Minibinder design against a Cupin 2 conserved barrel domain-containing protein

The target is a Cupin 2 conserved barrel domain-containing protein from Thermodesulfobacteriota, possibly a single domain of it.

Target sequence: MSEIKSVGTMQLIDNYDALKYYPTGVEGDLAPMLHGEHLSSHAMIIPPGFYPPHSHPMELLIICVKGSCDIFQGDGSVRGVMNPGSVALVPPNAEIGQEIHGPEPCQILVMVAPTVRTREEFVAMLDKASV

Starting binder sequence: MSEREELAKFRKESFKEQQKLSRRAMDVEQALKDDPDDEELKEELEELNAELQAVGKEFMKKNGGMEDPDFDNPEDVKKFKEVLNQYRPV

All structures and effects on binding described here are computed, and none has been measured.

The first candidate, Ala8Trp + Met26Asn, is expected to be a weaker binder than the starting design, which remains the baseline. Both edits sit in the binder's first helix. Ala8 touches only target Val131, whereas Trp8 also reaches Pro23, Gly25, Ala129 and Ser130. Asn26 stays against target Phe50 and Asp75 and adds a hydrogen bond to the Asp75 backbone, but binder Glu29 now lies close to that same acidic residue. Charge repulsion or the loss of methionine's hydrophobic surface may outweigh the gains, though the two edits cannot be separated.

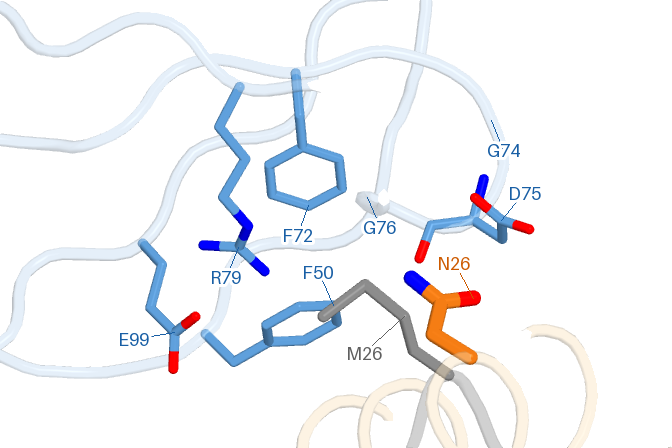
Met26Asn near target Phe50, Phe72 and Asp75, with the old side chain in gray, the new one in orange and target residues in blue. Dashes in these pictures mark polar contacts in a single prediction; the text counts only contacts that most of the models share.

Arg11Glu + Met26Gly is expected to be a far weaker binder. In the baseline, Arg11 donates a hydrogen bond to the backbone of target Ala129, and Met26 rests on target Phe50 and Asp75. The candidate cannot be placed reliably on the target, so its contacts are unknown. Either the charge reversal or a helix-destabilizing glycine in place of a packing side chain could be responsible.

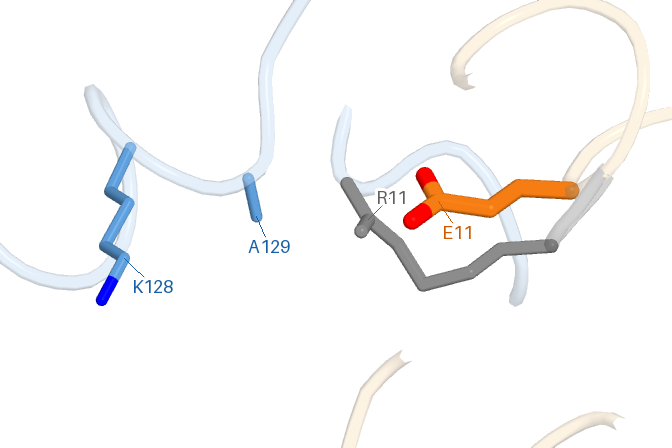
Arg11Glu, with the candidate laid onto the baseline's pose, near target Lys128 and Ala129.

With Pro89Phe, in the binder's C-terminal loop, predicted binding is about the same, and the edit is not kept. Proline touches target Phe122 and Met125. Phenylalanine also reaches target Thr24, Leu30, His42 and Met44, and its backbone hydrogen bonds to Glu27 and His42. Losses elsewhere may offset this, including the contact of binder Phe15 with target Tyr51 and the bond from binder Gln19 to the target Phe50 backbone.

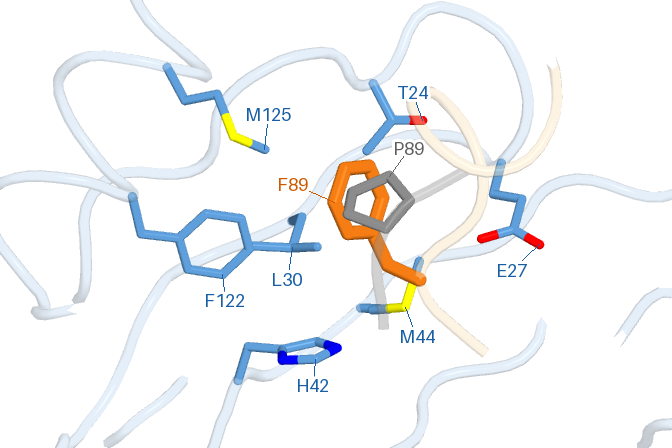
Pro89Phe among target Thr24, Leu30, His42, Met44, Phe122 and Met125.

Gln18Glu is expected to give a stronger binder and becomes the baseline. Gln18, in the first helix, has no stable contact with the target. Glu18 lies against target Pro52, and binder Phe15 now touches that proline too. No salt bridge appears, so the benefit may come from a better seating of the helix, even as the binder's tail loses some packing.

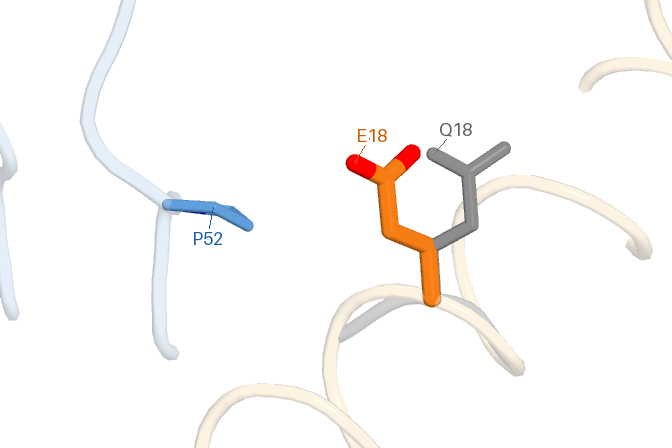
Gln18Glu beside target Pro52.

A much weaker binder is expected from Arg23Trp + Lys33Arg. In the first helix, Arg23 lies on target Phe50 and forms a salt bridge with Glu99, while binder Lys33 pairs with target Asp75 and hydrogen bonds to Ser77. No dependable bound arrangement emerges for the candidate. Tryptophan removes a charge whereas the second edit preserves one, making position 23 the likelier cause, although the pair does not establish it.

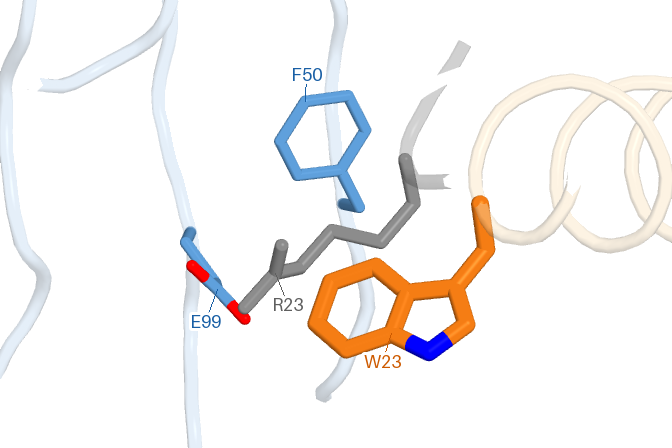
Arg23Trp with target Phe50 and Glu99.

Arg23Val alone is also expected to be a far weaker binder. Valine still touches target Phe50, but both the packing and the salt bridge with target Glu99 disappear. This suggests that hydrophobic contact is not enough here, and that the site favors a long, positively charged side chain. Valine's poor fit to helices may add to the cost.

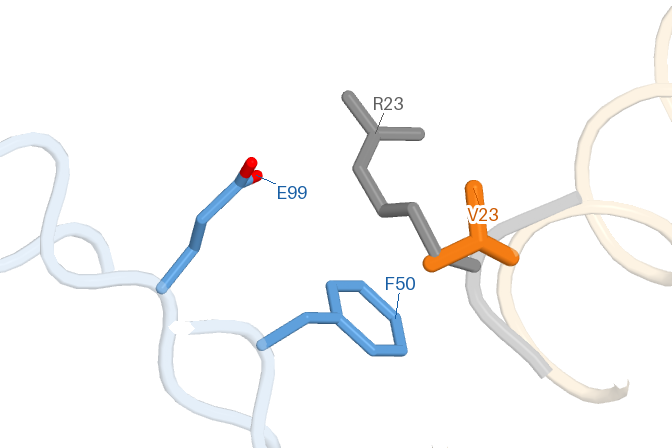
Arg23Val with target Phe50 and Glu99.

Phe15Ala is expected to make the binder weaker. The ring, midway along the first helix, spans target Val26, Tyr51 and Pro52, of which alanine reaches only Val26. Binder Gln19 also loses its hydrogen bond to the target Phe50 backbone. A methyl group is probably too small to cover this hydrophobic patch.

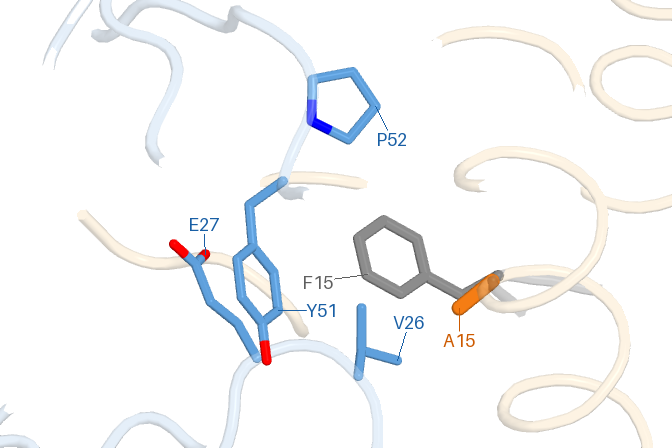
Phe15Ala near target Val26, Tyr51 and Pro52.

For Glu29Lys + Gln30Arg, late in the first helix, the expectation is a weaker binder. Glu29 only grazes target Asp75, while Lys29 packs against it. Arg30 keeps the glutamine's hydrogen bond to the Asp75 backbone and adds packing, but sits near target Arg79. Positive charge would seem to suit an aspartate, yet repulsion from the neighboring arginine may outweigh that attraction.

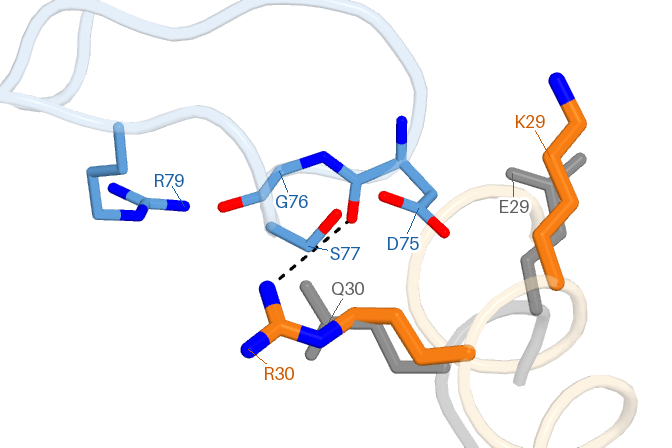
Gln30Arg and Glu29Lys near target Asp75, Gly76, Ser77 and Arg79.

Leu84Gln + Pro89Phe is expected to be a stronger binder, and both edits join Gln18Glu in the baseline. Leu84, in the third helix, makes no lasting target contact, whereas Gln84 packs against target His54 and hydrogen bonds to it. Pro89 touches target Leu30 and Phe122; Phe89 extends this to Thr24, His42, Met44, Met125 and Leu126, with its backbone bonding to Glu27 and His42. The ring appears to fill a largely hydrophobic pocket. Since Pro89Phe alone makes little difference on the starting design, the edits may cooperate, but Leu84Gln is not tested by itself.

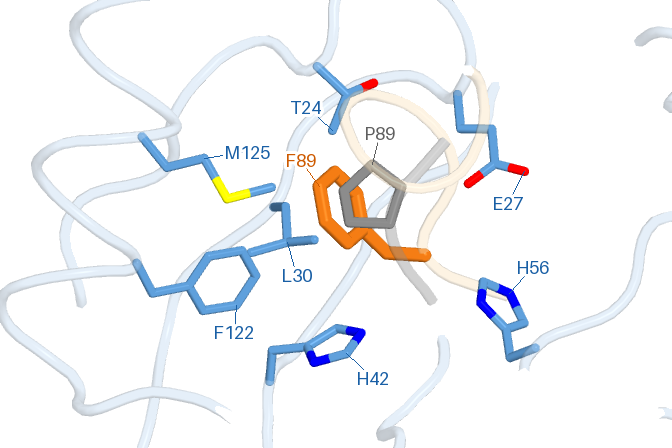
Pro89Phe among target Thr24, Glu27, Leu30, His42, Phe122 and Met125.

Glu43Ala leaves expected binding essentially unchanged and is not adopted. Neither side chain at this second-helix position makes a steady contact with the target, which fits the lack of effect.

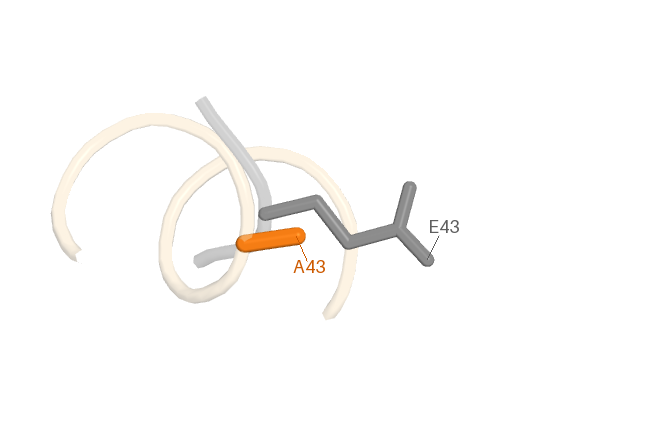
Glu43Ala, with no target residue close enough to be drawn.

Arg4Glu is expected to bind about as well as the baseline, which keeps its arginine. Near the start of the first helix, Arg4 hydrogen bonds to the backbones of target Asp127, Lys128 and Ser130, while Glu4 merely brushes Lys128. The lost bonds, close to the end of the target chain, apparently contribute little.

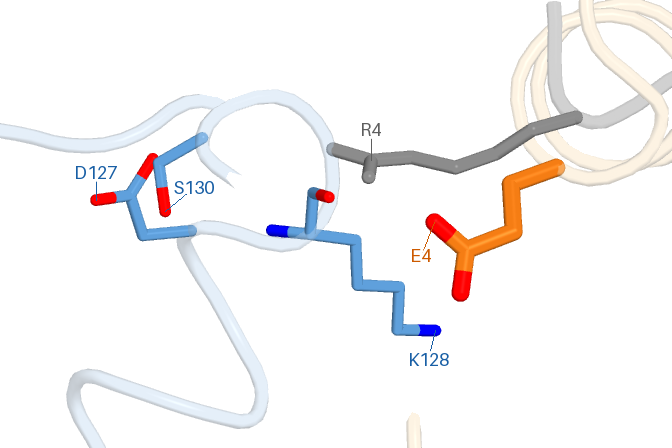
Arg4Glu near target Asp127, Lys128 and Ser130.

Phe15Leu is expected to be a much weaker binder. Leucine retains target Val26 but loses Tyr51 and Pro52. Binder Glu18 also leaves target Pro52, and binder Gln19 loses its bond to the target Phe50 backbone. Together with the alanine result, this suggests that the patch favors the reach and flat face of an aromatic ring over hydrophobicity alone.

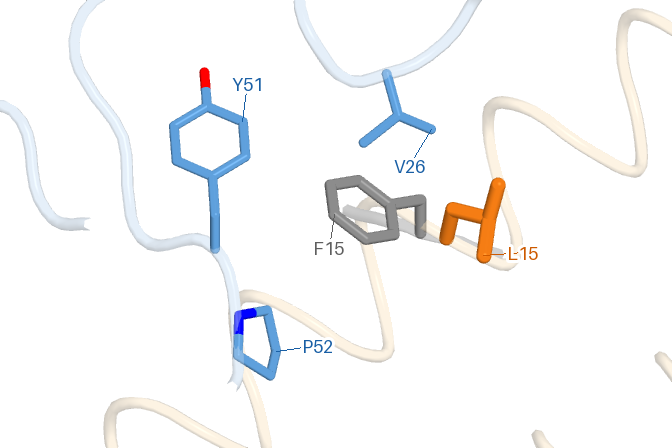
Phe15Leu with target Val26, Tyr51 and Pro52.

The candidate Arg4His + Met26Glu is expected to bind far more weakly. His4 keeps hydrogen bonds to the backbones of target Lys128 and Ser130. Glu26 gives up methionine's contact with target Phe72, while gaining a salt bridge to Arg79 and a bond to the Gly76 backbone. Binder Phe15 slips off target Tyr51 and Pro52. Because position 4 tolerates glutamate, the more plausible cause is the charge at position 26, pressed against target Phe50 and Asp75, though neither edit is tested alone.

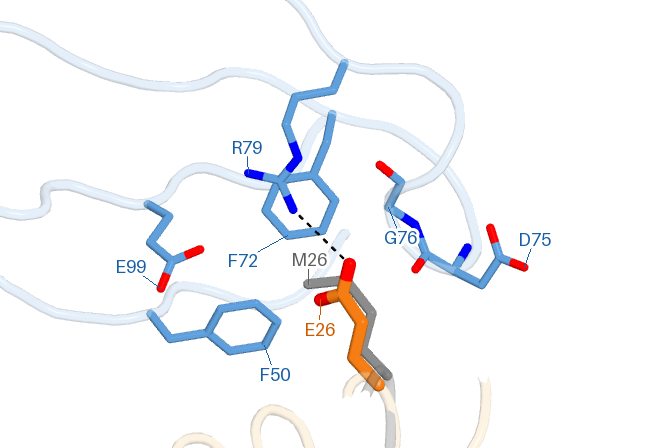
Met26Glu near target Phe50, Phe72, Asp75, Gly76 and Arg79.

No clear change in binding is expected from Tyr87Phe, and the baseline stands. Tyr87, in the third helix, only skims target Thr24, Val26 and Glu27, while Phe87 rests against target Ala129. The hydroxyl seems dispensable, and the new contact brings no evident benefit.

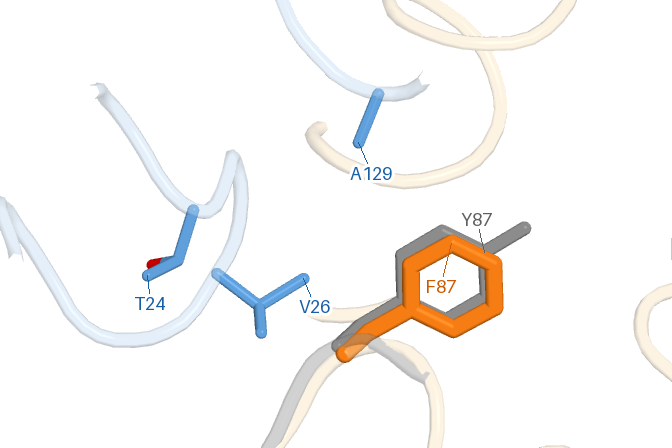
Tyr87Phe near target Thr24, Val26 and Ala129.

Phe15Tyr + Ser22Asp is expected to yield a far weaker binder. Both first-helix positions keep their target partners: Val26, Tyr51 and Pro52 for Tyr15, and Phe50 and Pro52 for Asp22. Elsewhere, binder Glu18 loses target Pro52, and binder Asn85 loses its hydrogen bonds to target His54 and His56. A hydroxyl or carboxylate may be costly to bury on this nonpolar surface, but the direct contacts do not reveal which edit matters.

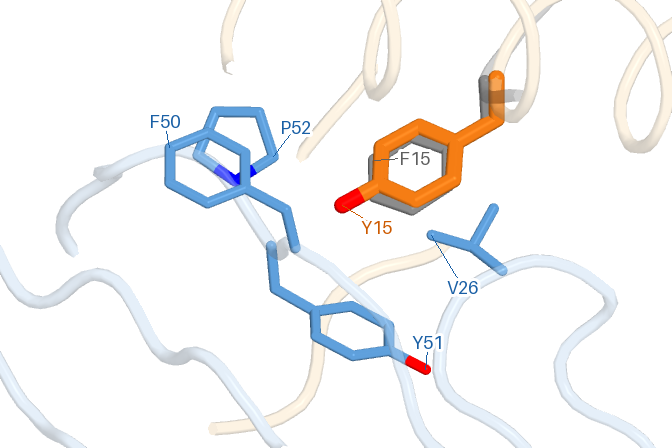
Phe15Tyr with target Val26, Phe50, Tyr51 and Pro52.

With Tyr87Trp, the binder is expected to be weaker. Tryptophan trades tyrosine's glancing contacts for packing against target Ala129, just as phenylalanine does without penalty. The contacts therefore do not explain the result, though the larger ring may be harder to accommodate.

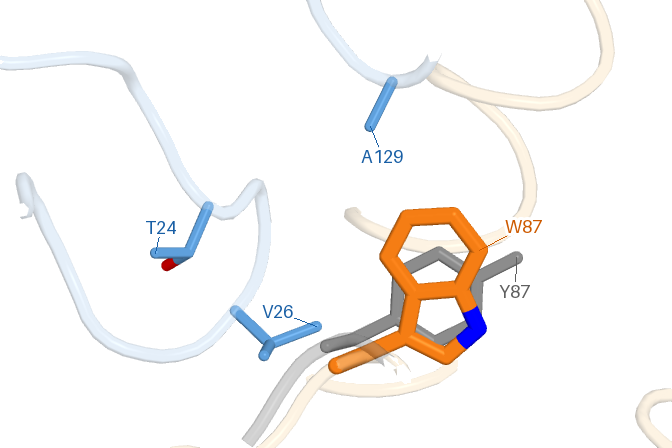
Tyr87Trp near target Thr24, Val26 and Ala129.

Ser22Met is likewise expected to be a weaker binder. Serine and methionine both lie against target Phe50 and Pro52, so the longer side chain finds no new partner. The contacts offer no clear cause, but the helix may sit too close to the target here for extra bulk.

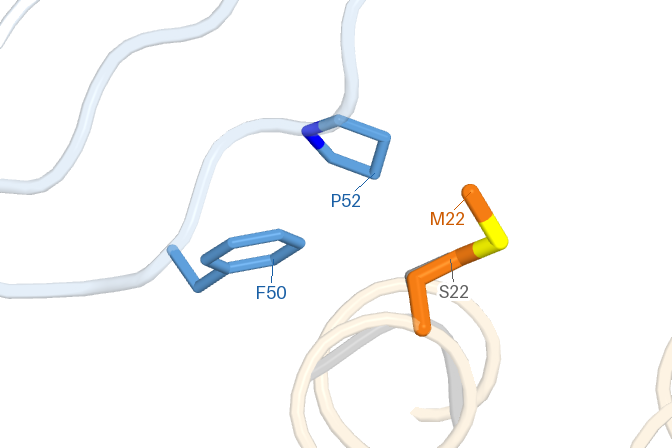
Ser22Met beside target Phe50 and Pro52.

Arg88Gly, in the C-terminal loop, is expected to weaken binding greatly. Arg88 forms a salt bridge with target Glu27, lies against His54 and hydrogen bonds to the Pro52 backbone. Glycine loses all of this and makes only faint contact with target Thr24 and Gly25. The arginine probably anchors the loop, which glycine would also make more flexible.

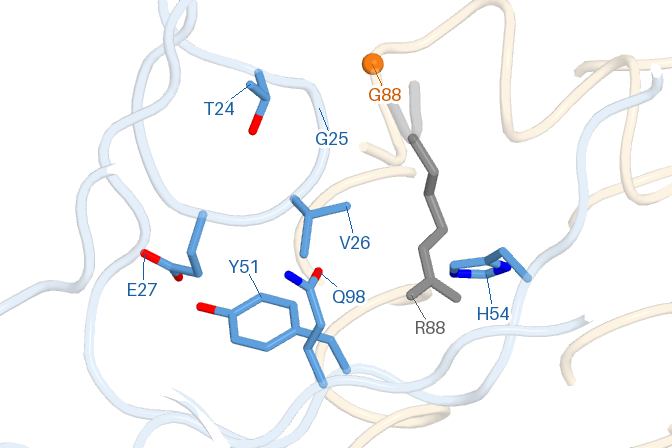
Arg88Gly near target Thr24, Gly25, Glu27, Tyr51 and His54.

Arg11Gly + Asn85Ser is expected to be a far weaker binder. Gly11 lacks the arginine's bond to the target Ala129 backbone and scarcely reaches target Val26. In the third helix, Ser85 has no stable contact where asparagine hydrogen bonds to target His54 and His56. Either loss could matter, as could a glycine within the first helix.

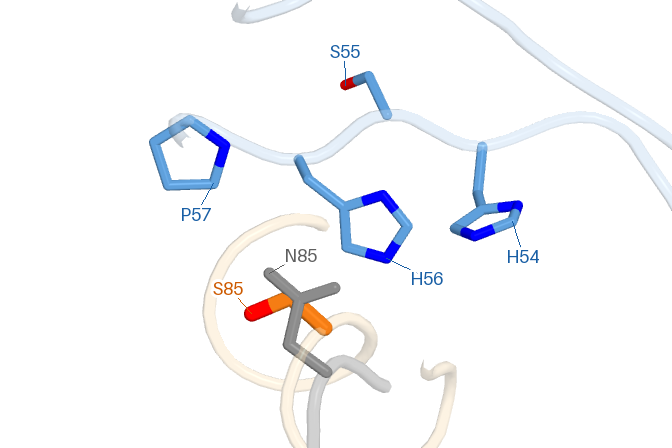
Asn85Ser near target His54, Ser55, His56 and Pro57.

The best design overall carries Gln18Glu + Leu84Gln + Pro89Phe. It is expected to be a much stronger binder than the starting design, and its interface is modelled with confidence.

Final binder sequence: MSEREELAKFRKESFKEEQKLSRRAMDVEQALKDDPDDEELKEELEELNAELQAVGKEFMKKNGGMEDPDFDNPEDVKKFKEVQNQYRFV

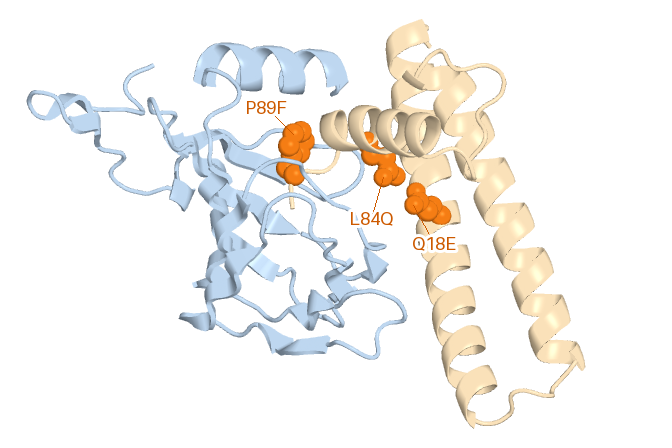
The whole final complex, with the target in pale blue, the binder in pale orange and side chains that differ from the start as orange spheres.

The predictions favor a binder that holds this target with both its first helix and its C-terminal end. Along the helix, they favor phenylalanine at position 15 over target Val26, Tyr51 and Pro52, glutamate at 18 beside target Pro52, a small serine at 22, and arginine at 23 to reach target Glu99. Binder Met26, against target Phe50 and Phe72, and binder Arg11 also look worth keeping, though the evidence for them comes only from paired edits.

At the C-terminal end, the predictions favor amide side chains at binder positions 84 and 85 for hydrogen bonding around target His54 and His56, and arginine at 88 for target Glu27. Phenylalanine at 89, in the target pocket lined by Leu30, Met44, Phe122 and Met125, is favored in combination with binder Gln84.

They disfavor replacing the ring at binder position 15 with an aliphatic side chain, removing the arginine at 23 or 88, and adding bulk at 22 or 87. Less certainly, they disfavor acidic residues at 22 and 26 and added positive charge near target Arg79. Binder positions 4 and 43 tolerate the single edits tried. A new contact alone does not ensure stronger predicted binding, particularly when binder Phe15 loses its seat on target Tyr51 and Pro52.